Side-chain replacements in a minibinder against an archaeal protein

The target was an archaeal gamma-butyrobetaine hydroxylase-like N-terminal domain-containing protein, possibly a single domain of it. Its binding site combined strands, neighboring loops and part of a helix, with hydrophobic and charged side chains both exposed.

Target sequence: MSENNDLPQLNRLERKDESMLLTWSNKLEFELSYRTLLYWCPCAKCSPLRDYEDTASELESEIGKISLNKPKVSKVGRYALKFEFSEGCNSGIFTFERLYRLCNEENPDDGKPYVHGAW

Starting minibinder, 89 residues: GPYSAYYRLPAEELERAFREQLERLRARGTPESRAMLRAILEAIRRNDMPPDPPEGDPDMDRAFYLLILAYQKVPREELIRIVREVLAQ

Folding the sequences together gives this model.
């Protein structure tokens, strides 16, 4: 594991038919599928669905049915991008840190509350 | 980024950080800080973001960044309640 936790800058985002190619300032290149973005959308509608196995499975299934095309991409402040898909969620605001973690196949939802019933 | 430590906070700590940052904006007492607070409230109601904060204002910048993160972990009704409580002070 690197001792350096600094987030590289995103230098280039190229939208492809079903995925996007991200090039970072540390010279690494990653491909992220749009289905990965849709599944890990951080918005208030999508995020709670990932709290439970059954709703997460339904989310994954519904995303598998979507007819994908290139999303509209816009900057949100200095630290995030918004992705708007014609089908599926159009409220996804992804910080560059969230994108980088997804690129590295890390679970981007660490730190979210873990809610159990009475155990 | 300069705020990356916030990304890893659990929801309760993130909510506290968001409230504290809004309280700092409220305490500034400027028309700009109050306008930002109202814009945040209206943005939450629309499930959207307020206008980009001005360059060189770290308090507004931090509030904007914390809102992005808060959307991920804090229910929208709770976010509305927090902003209303800060504005009522």

All structures were predicted, and the binding outcomes were computed from their interfaces, not measured.

At the start, binder helix 3 laid F64, Y65 and I68 across target V76, G77, Y79 and I93. On the same helix, D61 formed a salt bridge with target R78, and Q72 rested on target P42. The binder's loops contributed Y3, Y7, R8 and M49. Each design was made from the running best and compared with it, and replacement positions always refer to the binder.

1. Y to S at position 7, D to T at position 48 and I to L at position 68 left predicted binding about unchanged. Binder Y7 had touched target R98 and hydrogen-bonded to the P108 backbone, whereas serine bonded to target E97. Position 68 moved from target V76 and I93 to A80 and T95, and position 48 stayed unengaged. The new contacts may have offset the lost ones. The starting design was kept.

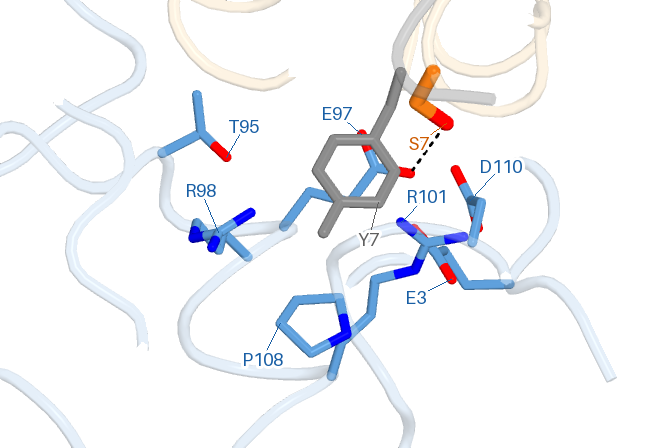
Y to S at position 7 near target E97, R98 and P108, with the old side chain gray, the new one orange and target residues blue. In every panel, a dashed line is a polar contact in that particular model; a bond that most other predictions lack is treated as absent in the text.

2. With M to Y at position 49 and F to Y at position 64, the design ranked worse. Both original residues had leaned on target V76, and binder F64 also on target G77. Neither tyrosine could be placed reliably. Their added bulk and hydroxyl groups may have suited this nonpolar patch poorly.

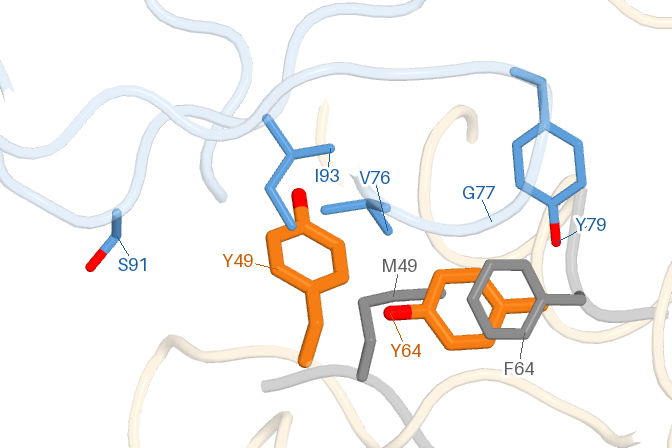
F to Y at position 64 and M to Y at position 49, near target V76, G77 and I93.

3. D to I at position 61 and I to L at position 68 lowered predicted affinity. No dependable binding arrangement emerged, but isoleucine could not have kept binder D61's salt bridge to target R78 or its hydrogen bond to target Y79. Since leucine at position 68 had been tolerated in design 1, position 61 was the likelier cause.

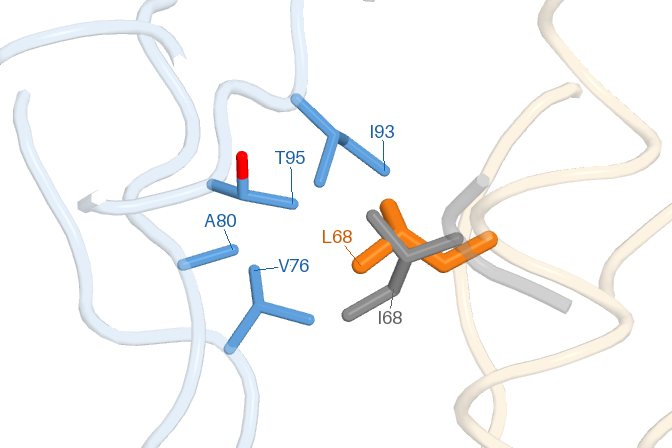
I to L at position 68, among target V76, A80, I93 and T95.

4. A to G at position 11, D to N at position 48 and D to S at position 61 ranked about level with the running best. Positions 11 and 48 made no lasting contact before or after. Binder S61 gave up the salt bridge but hydrogen-bonded to target R78 and Y79, while binder F64 gained packing on that tyrosine. A small polar residue apparently could stand in for the charge. These replacements were not carried forward.

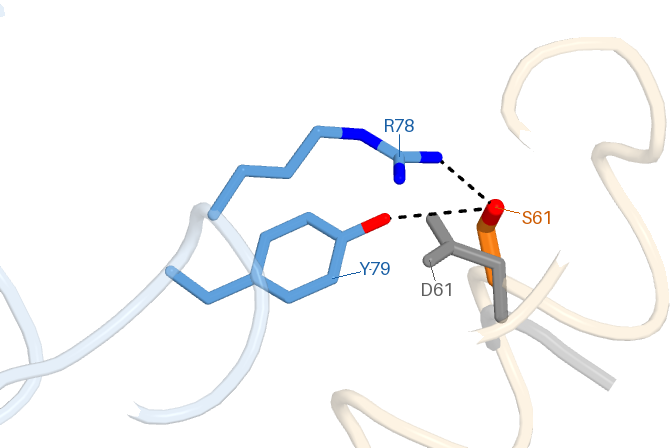
D to S at position 61, beside target R78 and Y79.

5. G to P at position 1, S to N at position 4 and R to K at position 8 reduced predicted binding. Binder G1 had lacked a steady partner, S4 had grazed target E97, and R8 had paired with target D110 close to the positive target R101. Lysine preserved the charge, but the modelled complex was too uncertain to explain the decline.

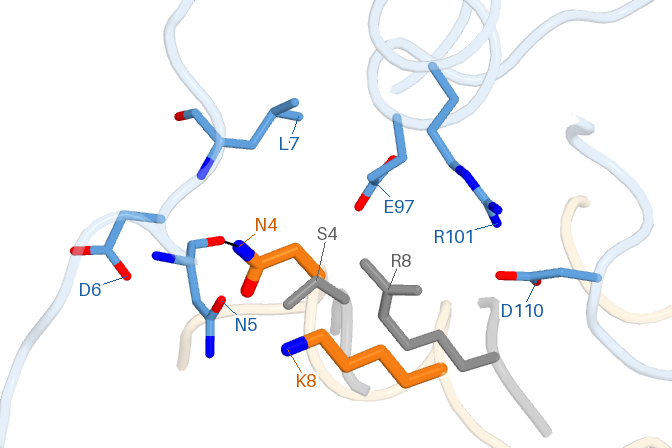
R to K at position 8 and S to N at position 4, near target E97, R101 and D110.

6. For R to A at position 8 with D to Y at position 61, the predicted effect was negative. The replacements removed the charges that had paired with target D110 and R78, and the binder found no clear placement. Tyrosine may also have been too large where aspartate and serine had fitted.

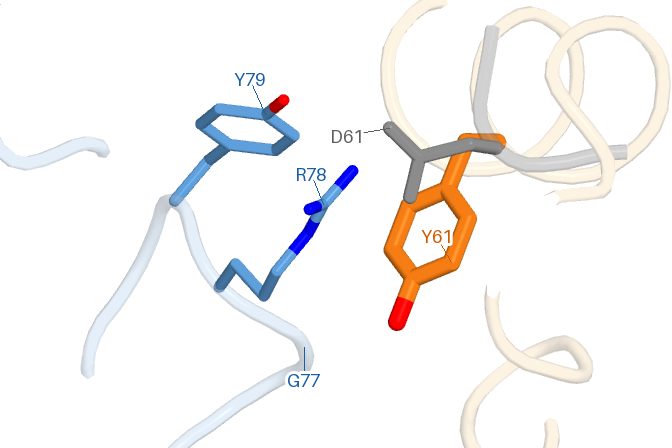
D to Y at position 61, near target G77, R78 and Y79.

7. G to S at position 1, R to N at position 8 and D to N at position 52 improved predicted binding. Binder R8 had been attracted to target D110 while sitting near the like charge of target R101. Neutral asparagine hydrogen-bonded to both, plausibly relieving repulsion. Binder S1 gained contact with target Y79, and binder N52 bonded to the backbone of target G77, which aspartate had only brushed. Binder S4 also bonded to target E97. No replacement could be credited alone, and all three entered the new running best.

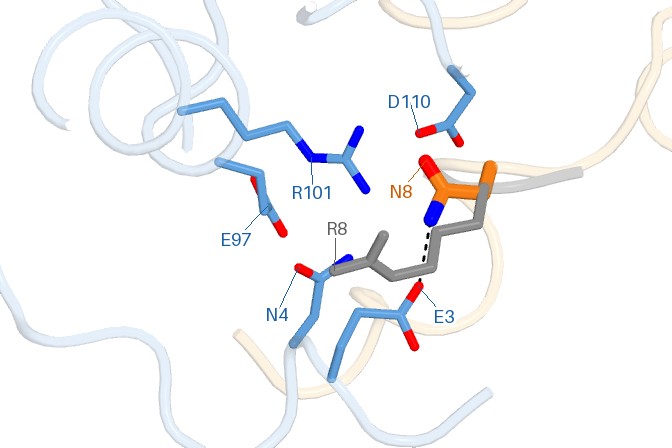
R to N at position 8, with target E97, R101 and D110.

8. M to Y at position 49 and R to E at position 62 scored below the running best. Binder M49 had covered target V76 and I93, while R62 had no regular partner. The new geometry was unresolved. As in design 2, a rigid ring may have fitted position 49 poorly, although tyrosine was never tested alone.

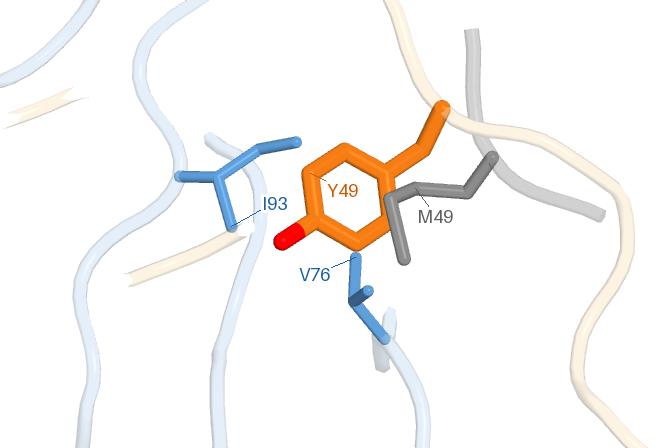
M to Y at position 49, beside target V76 and I93.

9. With M to R at position 49 and Y to Q at position 65, predicted affinity was far higher. Binder R49 kept methionine's contact with target V76, lost that with I93, and hydrogen-bonded to target S74 and the K75 backbone. Arginine's hydrocarbon stem and polar tip seemed to suit this strand, despite the positive target K82 nearby. Binder Q65 still lay against target Y79, without tyrosine's bond to target E97. The whole binder shifted: its N47 reached target C43 and A44, while its P2, S4 and Y7 lost contacts. Either replacement could have driven the shift, and both were carried forward in the running best.

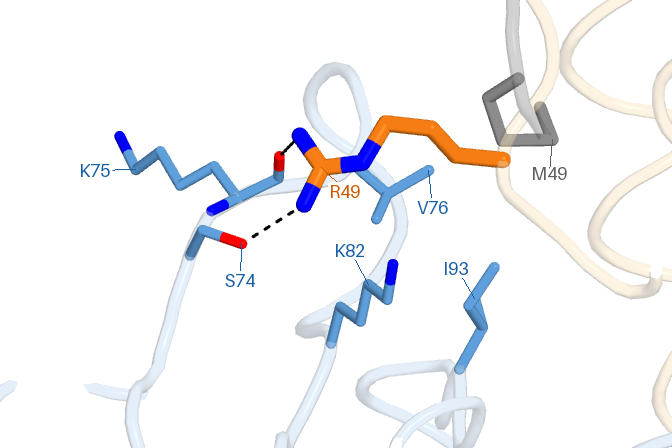
M to R at position 49, near target S74, K75, V76 and K82.

10. P to K at position 2 and Y to L at position 7 ranked far worse. Neither original residue touched the target consistently in the running best, and the variant could not be positioned with confidence. The contacts did not explain this result.

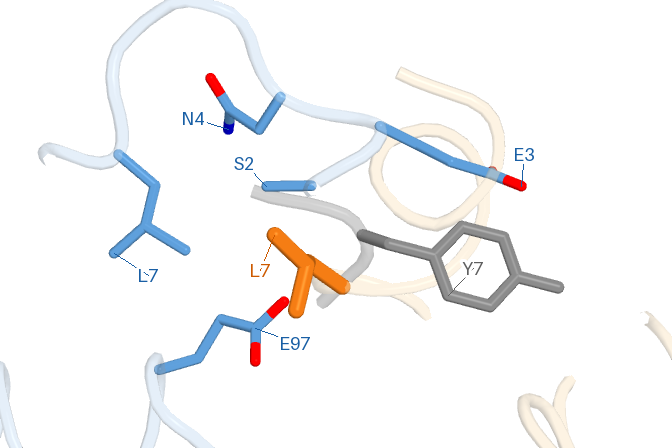
Y to L at position 7, overlaid on the earlier pose near target E3, N4, L7 and E97.

11. N to Y at position 47 and F to R at position 64 greatly reduced predicted binding. Binder N47 had nestled against target C43 and A44, bonding to the A44 backbone, and binder F64 had covered target V76, G77 and Y79. No trustworthy arrangement resulted. Tyrosine may have crowded the target loop, or arginine may have brought charge onto a surface better matched by a nonpolar ring.

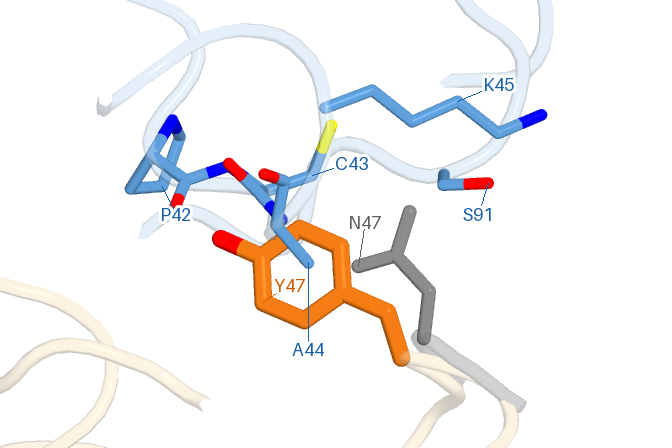
N to Y at position 47, overlaid on the earlier pose near target C43, A44 and K45.

12. N to D at position 47 with A to I at position 63 had a strongly negative predicted effect and left the binder's placement uncertain. Aspartate resembles asparagine in size but lacks its amide donor, which the bond to the target A44 backbone may have required. Binder A63 had made no stable target contact, though a larger residue there could have disturbed the binder's own packing.

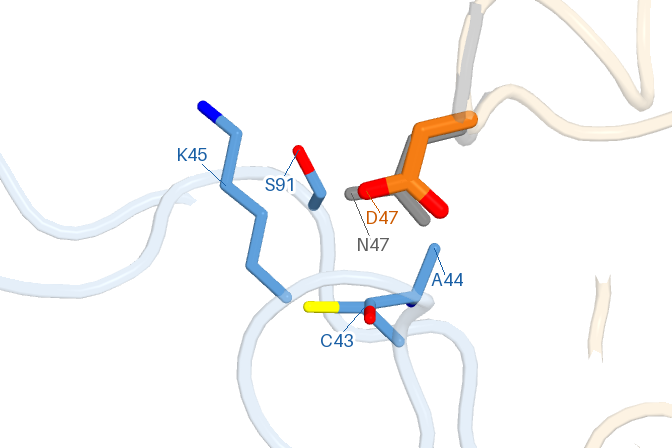
N to D at position 47, superimposed on the earlier pose beside target C43, A44 and K45.

13. After R to L at position 49 and R to K at position 76, predicted affinity was much lower. Leucine could not have reproduced the side-chain bonds from binder R49 to target S74 and K75. Binder R76, in helix 4, had bonded to the target P42 backbone and lain along C43 and A44. With no reliable model of the variant, either replacement remained a possible cause.

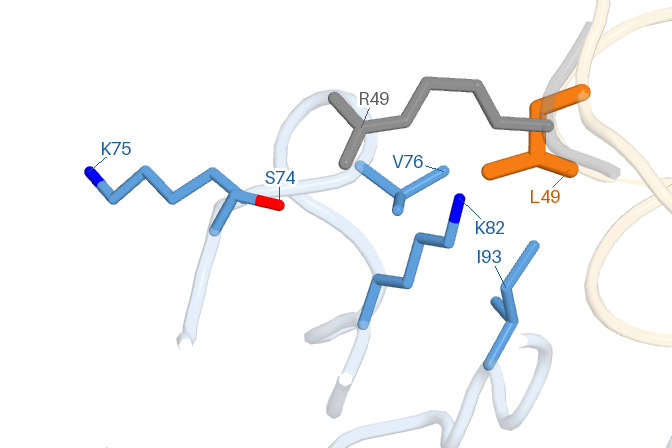
R to L at position 49, overlaid on the earlier pose near target S74, K75 and V76.

14. R to L at position 62 and Q to H at position 72 scored far below the running best. Binder R62 had no persistent contact. Binder Q72 had fitted against target P42 and T95, bonded to the target I93 backbone and, through its own backbone, to target R98. The new arrangement was doubtful, but a histidine ring may have been unable to match glutamine's flexible reach.

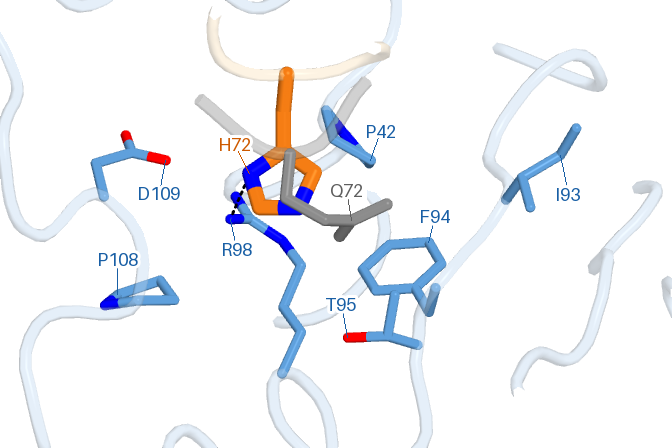
Q to H at position 72, among target P42, I93, T95 and R98.

15. Y to D at position 6, D to F at position 48 and D to E at position 61 sharply reduced predicted binding, with no well-defined complex. Binder Y6 had been unengaged, but D48 by now formed a salt bridge with target K82, which phenylalanine could not make. Its tolerance of replacement in designs 1 and 4 may therefore have ended with the shift. Glutamate at position 61 kept the charge but was perhaps too long for target R78 and Y79.

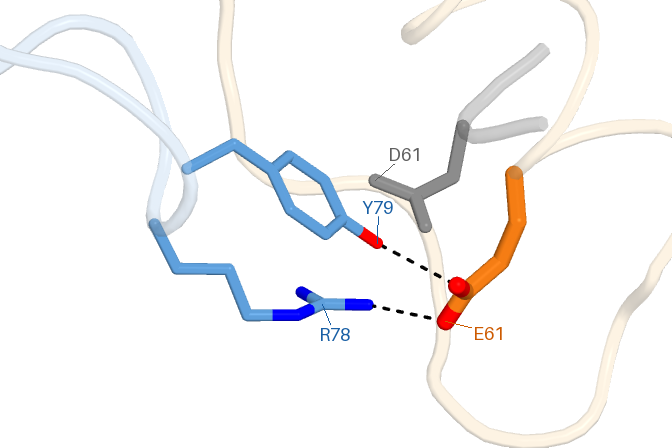
D to E at position 61, beside target R78 and Y79.

16. With Y to F at position 3 and Q to Y at position 65, the design ranked far worse. Position 3 moved from target L7 to target Y79, and binder Y65 kept contact with Y79 while regaining its bond to target E97. The binder shifted, its Y7 returning to target R98, R101 and P108 as its N47 left target C43 and A44. Binder R49 was still present, which suggested that glutamine had helped hold the arrangement of design 9, although position 3 could also have mattered.

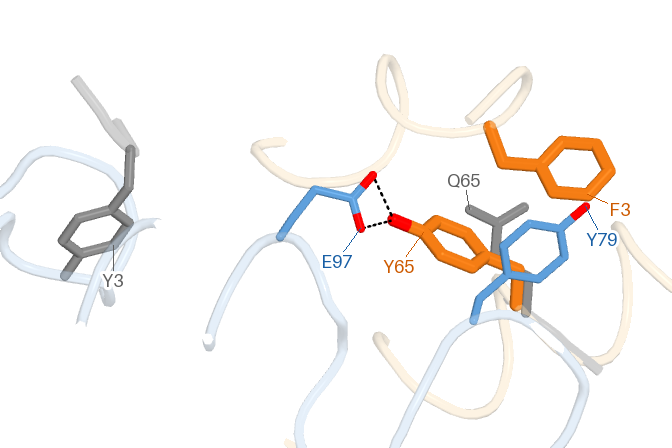
Y to F at position 3 and Q to Y at position 65 near target Y79 and E97, with the old binder laid onto the new pose.

17. K to S at position 73 and R to E at position 76 gave much lower predicted affinity. Binder K73 had formed a salt bridge with target D110 near the like charge of target R101, and serine removed attraction and repulsion alike. Glutamate could not donate binder R76's hydrogen bond to the target P42 backbone. Both losses were plausible causes, but the variant's position was unresolved.

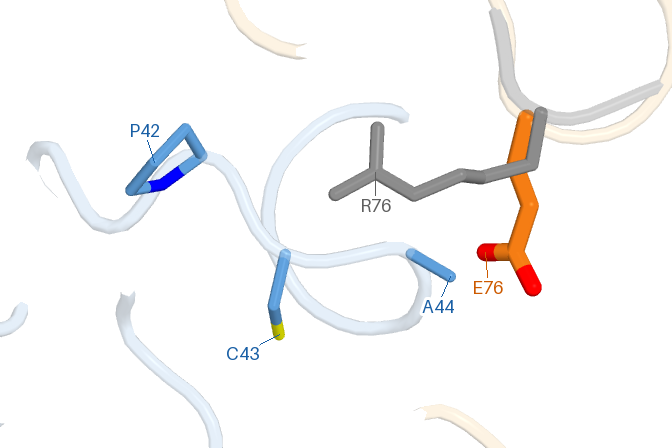
R to E at position 76, overlaid on the earlier pose near target P42, C43 and A44.

18. For L to I at position 69 with R to K at position 76, the predicted effect was strongly negative, and no convincing placement appeared. Binder L69 had only skimmed target T95. Together with design 13, this suggested that the target P42 to A44 loop favored arginine's broad guanidinium group over positive charge alone. However, the beta-branched isoleucine might also have strained helix 3.

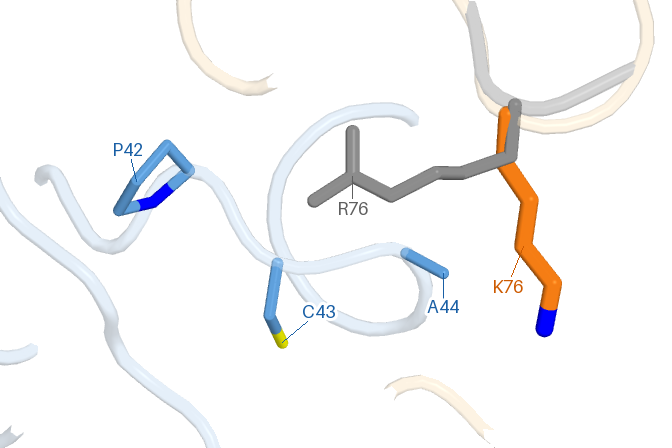
R to K at position 76, superimposed on the earlier pose beside target P42, C43 and A44.

19. A to V at position 5, Y to A at position 6 and Y to Q at position 71 scored far below the running best. Binder A5 and Y6 had no steady partners, whereas Y71 in helix 3 had rested on target I93. Losing that aromatic surface was a reasonable explanation, though the model was too uncertain to confirm it.

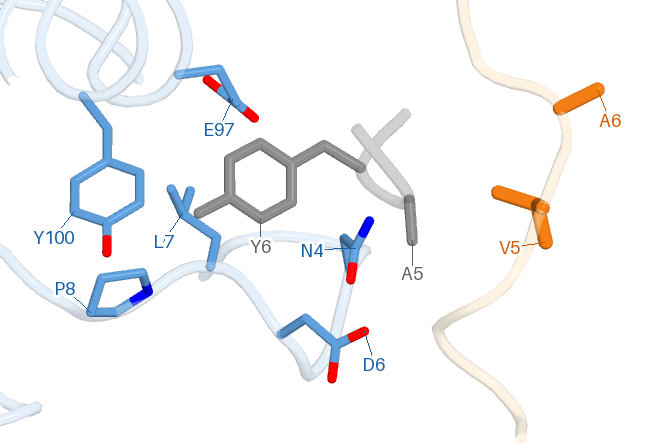
Y to A at position 6 and A to V at position 5, overlaid on the earlier pose near target L7, P8 and Y100.

Design 9 was the overall best and ranked far better than the start. It combined S1, N8 and N52 from design 7 with R49 and Q65, and its interface was predicted with confidence.

Final sequence: SPYSAYYNLPAEELERAFREQLERLRARGTPESRAMLRAILEAIRRNDRPPNPPEGDPDMDRAFQLLILAYQKVPREELIRIVREVLAQ

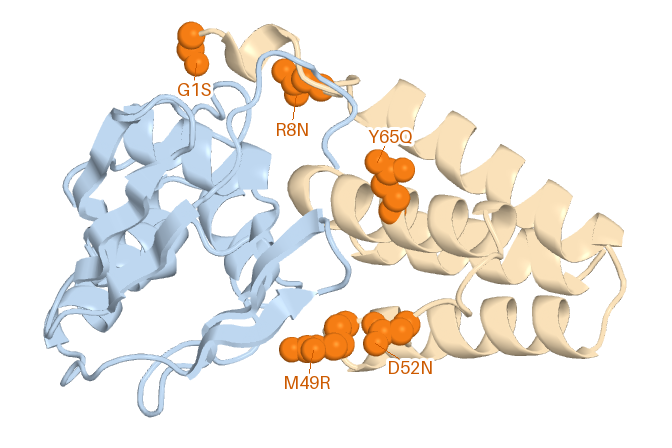
The final complex, with the target pale blue, the binder pale orange and side chains that differ from the start as orange spheres.

The predictions favored a binder whose helix 3 supplied a hydrophobic center, with F64, I68 and Y71 covering target V76, G77, Y79 and I93. Around it they favored a short polar residue at position 61 for target R78 and Y79, and glutamines at positions 65 and 72. Binder D48 and K73 supplied opposite charges for target K82 and D110. Side chains that could both pack and bond to exposed backbone were a recurring feature: binder R49 along the target S74 to V76 strand, and binder N47 and R76 at the target P42 to A44 loop.

Because replacements always came in groups, the cautions remained inferences. The predictions disfavored designs with aromatic rings at positions 47 to 49, larger residues at position 61, polar or charged substitutes for binder F64, or a return to tyrosine at position 65. Even close substitutes, such as aspartate for binder N47 or lysine for binder R76, appeared only in designs with much lower predicted affinity.